Side-chain replacements in a nanobody against an ABC transporter domain

A phenylalanine on a surface loop marks the site considered here, on an ABC transporter domain-containing protein. Around it lie a second phenylalanine on a helix, several acidic side chains and a pair of arginines. The binder is a nanobody (VHH) that faces this site mainly with its three variable loops, CDR1, CDR2 and CDR3. All structures and outcomes here come from computation, and none reflects a measured affinity.

Target sequence: MSIITLEAVGFQPYGTPILQEISFTVPKGAYLAISGPSGGGKSTLLKLIATLLTPTTGEINFQGKSQSAYPVTEYRRQVSYCFQQPQLFGETVEDNLRFPFEIRQEEFKLEKVRELLRQVDLPERFLDKSILELSGGERQRVALIRNLVFLPQVLLLDEVTVGLDEESKQIVQALIRQVHSQGVTILQVSHDEEDLRQAKGEIKIEGGRLVHESISGQ

Starting nanobody sequence: EVQLVESGGGVVQPGGSLRLSCAASGSSVILYLMYWYRQAAGIERELIATIAISGRARYVDSVKGRFTISRDNSENTMYLQMNSLRAEDTGLYYCAANSIEMGLPSWYWGQGTLVTVSS

Residues are numbered sequentially along each chain, not by an antibody scheme. In the starting model, CDR1 meets target F89, F99 and E102, CDR2 faces the acidic E91, D95 and E102, and CDR3 reaches across to R76, F83 and Q87. Each step makes one replacement in the best design so far and is judged against that design.

Step 1. The replacement is M to E at position 102, in CDR3, where the methionine rests against target R76. It is predicted to be neutral, and the starting design stays. The glutamate only grazes target L52 and R76 and forms no salt bridge, while binder I100 loses its contact with target F89. An opposite charge near the arginine apparently gains nothing here without a well-formed pair.

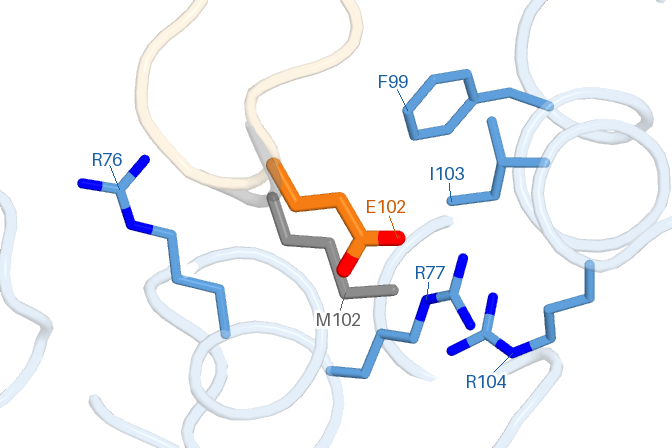
M to E at position 102, with the old side chain in gray, the new one in orange and target residues, including R76, F99 and I103, in blue. These views use one predicted model apiece and draw its polar contacts as dashes; the text follows the consensus of the predictions, so the two can differ.

Step 2. I to V at position 100 shortens a CDR3 side chain that lies against target F89 and F99. The modelled interaction gets stronger, and the valine is carried forward. It sits against target F99 and I103, so the smaller branched side chain may fit this hydrophobic helical surface more comfortably.

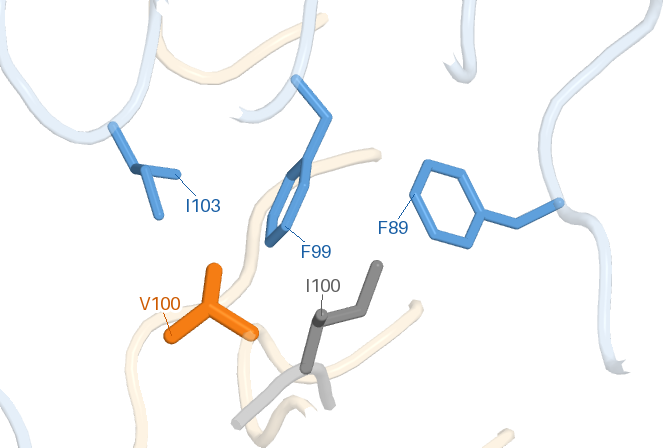
I to V at position 100, with target F89, F99 and I103.

Step 3. In CDR1, L to Q at position 33 alters a residue in contact with target F89. The replacement is predicted to be strongly deleterious, and leucine stays. The variant cannot be placed reliably on the target, so its contacts are unknown. A polar amide is probably a poor substitute for a hydrocarbon side chain beside the aromatic ring.

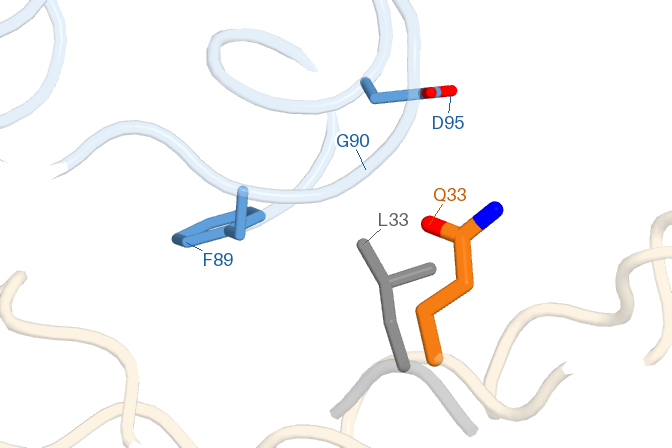
L to Q at position 33, with target F89, G90 and D95.

Step 4. E to I at position 101 changes the CDR3 glutamate that forms a salt bridge with target R76. The modelled interaction gets weaker, and the glutamate is retained. No dependable arrangement of the complex emerges. Isoleucine cannot pair with arginine, which makes the missing salt bridge a likely cause.

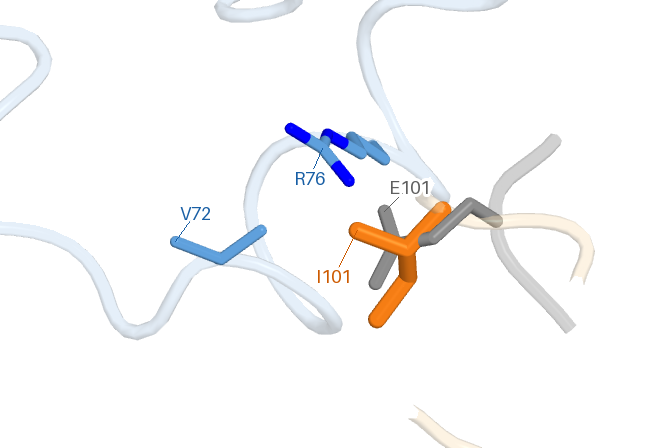
E to I at position 101, with target V72 and R76.

Step 5. R to K at position 58 exchanges one basic residue for another in CDR2, where the arginine pairs with target E91 and D95. The predicted effect is neutral, so arginine remains. Lysine keeps the salt bridge to D95 but not the one to E91, suggesting that a positive charge reaching D95 supplies much of what this position contributes.

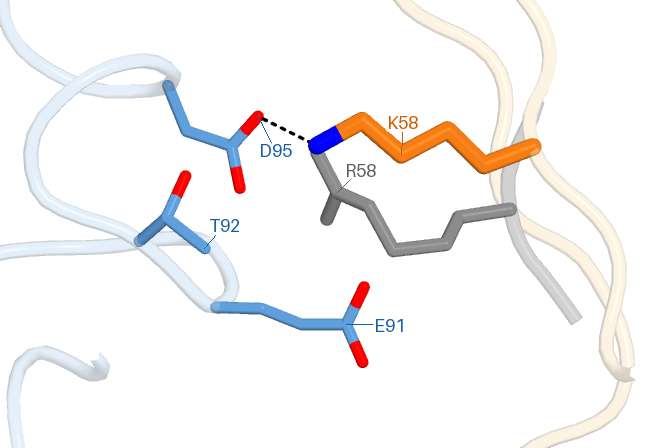
R to K at position 58, with target E91, T92 and D95.

Step 6. M to L at position 102 returns to the CDR3 methionine, which in the best design so far leans on target F99. The modelled interaction is essentially unchanged, and methionine stays. Leucine makes only glancing contact with target L52 and R76, and binder E101 loses its salt bridge to R76. With glutamate and leucine both tolerated, position 102 seems undemanding. The result also suggests that the salt bridge alone may not explain step 4.

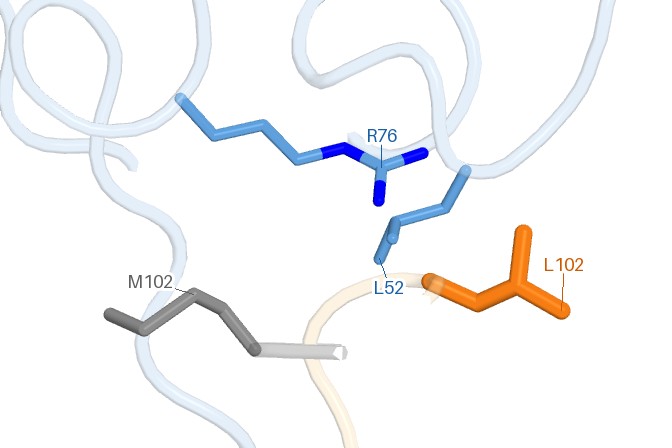
M to L at position 102, with target L52 and R76 and the earlier binder superimposed on the new pose.

Step 7. The replacement is Y to L at position 32, in CDR1. The tyrosine lies against target F89, F99 and E102, and hydrogen bonds to E102 and the backbone of D95. The modelled interaction gets much weaker, and tyrosine is kept. The prediction settles on no clear placement for the variant. Leucine is hydrophobic but has neither a flat ring nor a hydroxyl, so it probably cannot serve both the aromatic and the polar partners.

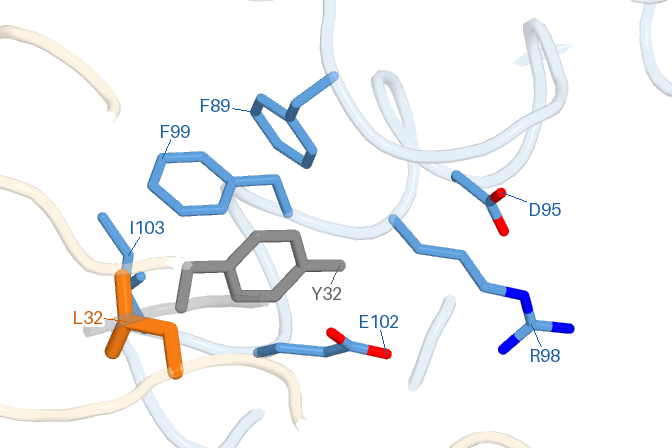
Y to L at position 32, with target F89, D95, F99 and E102.

Step 8. R to S at position 56 affects a CDR2 arginine that forms salt bridges with target D95 and E102 and lies alongside target R98, despite their like charges. This is predicted to be strongly deleterious and is not adopted. There is no trustworthy model of the new contacts. Serine is short and uncharged, and losing the salt bridges presumably outweighs any relief from repulsion by R98.

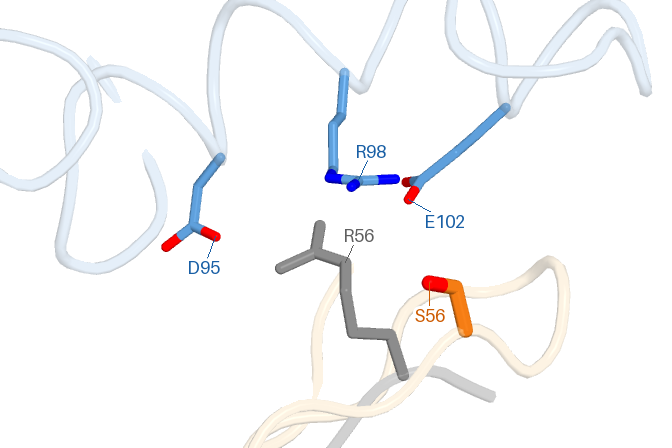
R to S at position 56, with target D95, R98 and E102.

Step 9. W to Y at position 107 changes a CDR3 residue that only brushes target L88 and F89. The modelled interaction gets much stronger, and this variant becomes the best design so far. Tyrosine also touches the target only lightly, at L88, F89 and now G90, while binder L33 gains contact with target D95. The direct contacts hardly explain so large an effect, though the smaller ring may let neighbouring binder residues settle closer to the target.

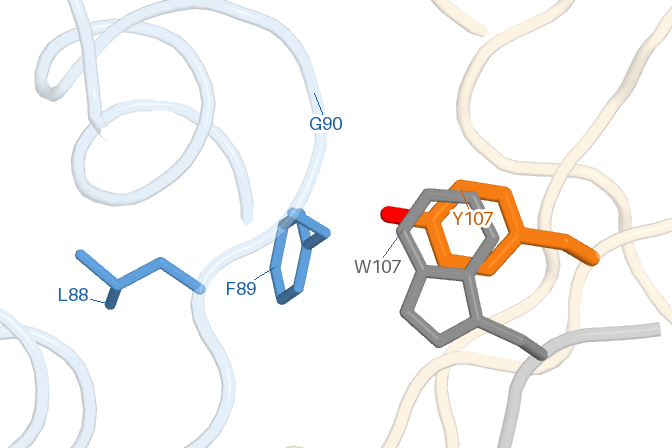
W to Y at position 107, with target L88, F89 and G90.

Step 10. Also in CDR3, P to L at position 105 replaces a proline seated against target Q87 and F89. The predicted effect is strongly deleterious, so proline remains. Leucine touches the same target residues, but binder L33 loses its contact with target D95. Because proline restricts the backbone, its role may be to hold the loop in a shape that supports the rest of the interface.

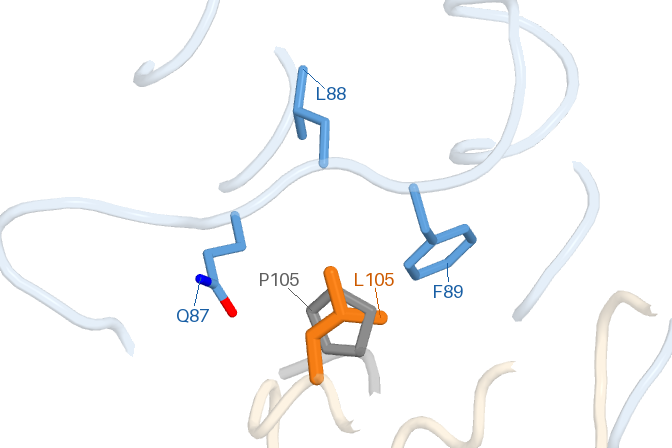
P to L at position 105, with target Q87, L88 and F89.

Step 11. R to Q at position 58 revisits the CDR2 arginine, which rests on target E91 and forms salt bridges with E91 and D95. The modelled interaction gets much weaker, and arginine stays. The variant has no well-defined position on the target. Since lysine is tolerated and the polar but uncharged glutamine is not, positive charge appears to be the property that matters.

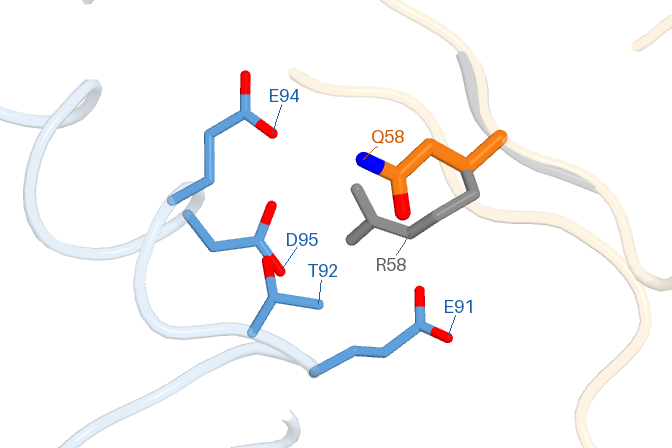
R to Q at position 58, with the variant superimposed on the earlier design's pose beside target E91, T92, E94 and D95.

Step 12. R to W at position 56 puts a large aromatic residue in place of the CDR2 arginine that bridges target D95 and E102 and lies along R98. It is predicted to be deleterious and is not carried forward. Tryptophan lies against target E94 and R98, and the surrounding contacts rearrange. Binder Y37 gains a hydrogen bond to target E91 as binder T50 loses one. At target E102, binder A52 gains contact and S54 gains a backbone hydrogen bond, while I53 loses contact and Y32 loses its hydrogen bond. The new contacts seem to compensate only partly for the salt bridges.

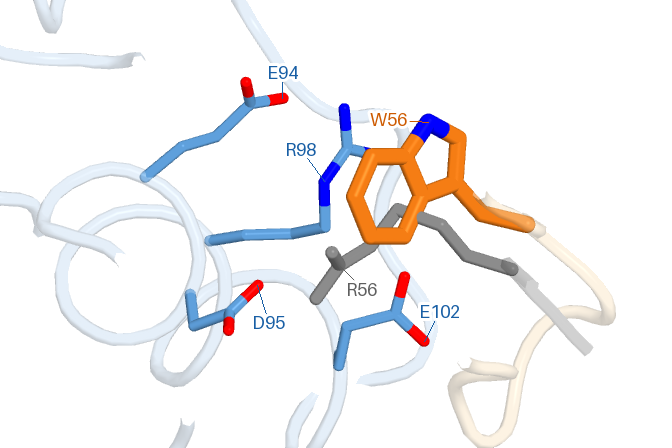
R to W at position 56, with target E94, D95, R98 and E102.

Step 13. R to G at position 56 removes the same side chain, the partner of target D95, R98 and E102, altogether. The modelled interaction gets much weaker, and arginine is again retained. No reliable complex is obtained. Glycine may loosen the loop, but the similar result with serine points to lost charge and reach. Tryptophan at least offers surface to pack against, which may be why it costs less.

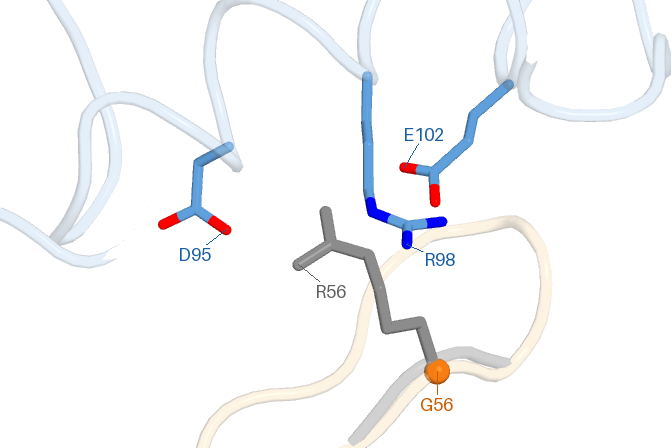
R to G at position 56, with the variant superimposed on the earlier design's pose beside target D95, R98 and E102.

Step 14. Y to N at position 32 introduces a small polar residue into CDR1. The tyrosine at this stage contacts target F89, F99 and E102, with hydrogen bonds to E102 and the backbones of D95 and F99. The replacement is predicted to be strongly deleterious and is set aside. The variant's placement is too uncertain to assign contacts. Asparagine can form hydrogen bonds, but it is probably too short to reach these partners or to fill the space left by the ring.

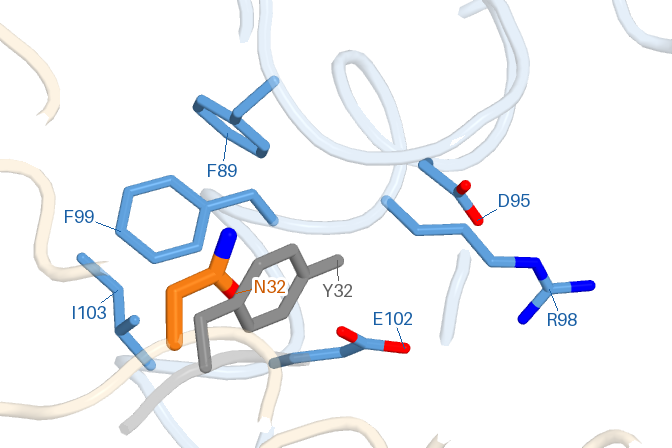
Y to N at position 32, with target F89, D95, F99 and E102.

Step 15. Y to I at position 32 puts a branched hydrophobic residue where the tyrosine meets target F89, D95, F99 and E102. The modelled interaction gets much weaker, so tyrosine stays. Once more there is no clear binding geometry. Leucine, asparagine and isoleucine together suggest that neither hydrophobicity nor polarity is sufficient here, although none of them separates the contribution of the ring from that of its hydroxyl.

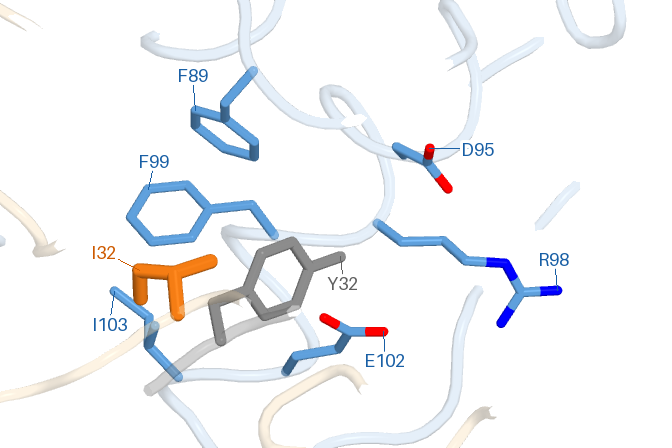
Y to I at position 32, with target F89, D95, F99 and E102.

Step 16. N to V at position 98 changes a residue near the start of CDR3 that now only skims target F89. It is predicted to be beneficial, and valine joins the best design so far. The valine makes no persistent contact with the target, so direct contacts do not explain the gain. One possibility is that its branched side chain steadies the base of the loop.

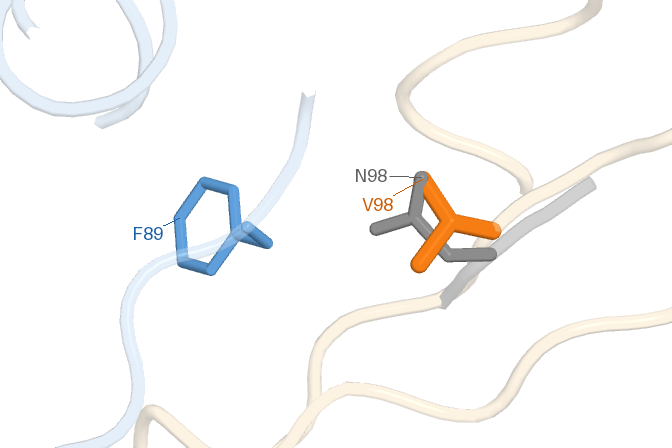
N to V at position 98, with target F89.

Step 17. Y to F at position 107 removes the hydroxyl from the CDR3 tyrosine, which in the best design so far hydrogen bonds to the backbone of target G90. The modelled interaction gets weaker, and tyrosine is kept. Phenylalanine has no lasting contact with the target. Binder L33 loses its contact with target D95, while binder R58 gains packing against target E91. The hydroxyl probably helps to fasten this part of CDR3 to the target loop.

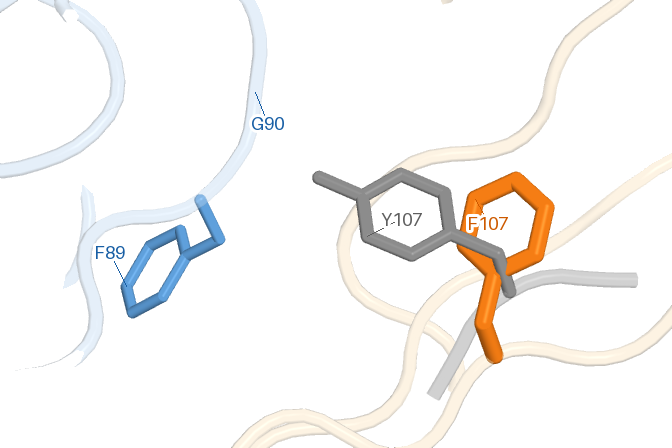
Y to F at position 107, with target F89 and G90.

The best design overall is the one from step 16. It carries I to V at position 100, W to Y at position 107 and N to V at position 98. Its modelled interaction is much stronger than that of the starting design, and its interface is predicted with confidence.

Final nanobody sequence: EVQLVESGGGVVQPGGSLRLSCAASGSSVILYLMYWYRQAAGIERELIATIAISGRARYVDSVKGRFTISRDNSENTMYLQMNSLRAEDTGLYYCAAVSVEMGLPSYYWGQGTLVTVSS

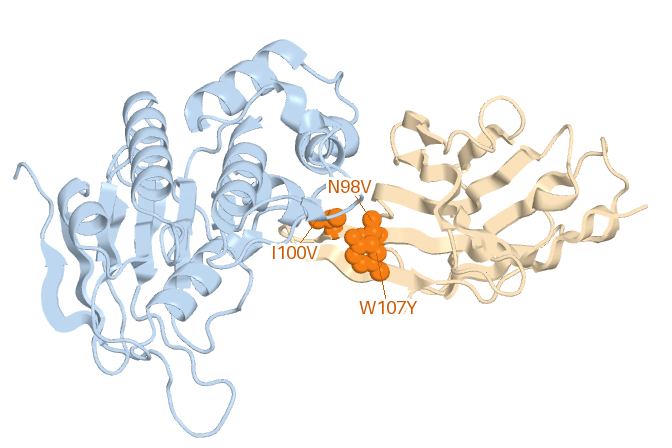
The final complex, with the target in pale blue, the binder in pale orange and the side chains that differ from the start as orange spheres.

Against this target, the predictions favor a binder that serves the aromatic and acidic parts of the site together. In CDR1 they favor tyrosine at position 32, which packs against target F89 and F99 while hydrogen bonding to E102 and the helix backbone, and leucine over a polar amide at position 33. In CDR2 they favor long, positively charged side chains: arginine at position 56 for target D95 and E102, and arginine or lysine at position 58 for D95.

In CDR3, the predictions favor valine at positions 98 and 100, glutamate at 101 opposite target R76, proline at 105 against Q87 and F89, and tyrosine at 107 within reach of the G90 backbone. Binder position 102 accepts methionine, leucine or glutamate about equally. The changes they disfavor are uncharged residues at binder positions 56 and 58, smaller non-aromatic residues at 32, isoleucine at 101, leucine at 105, and tryptophan or phenylalanine at 107.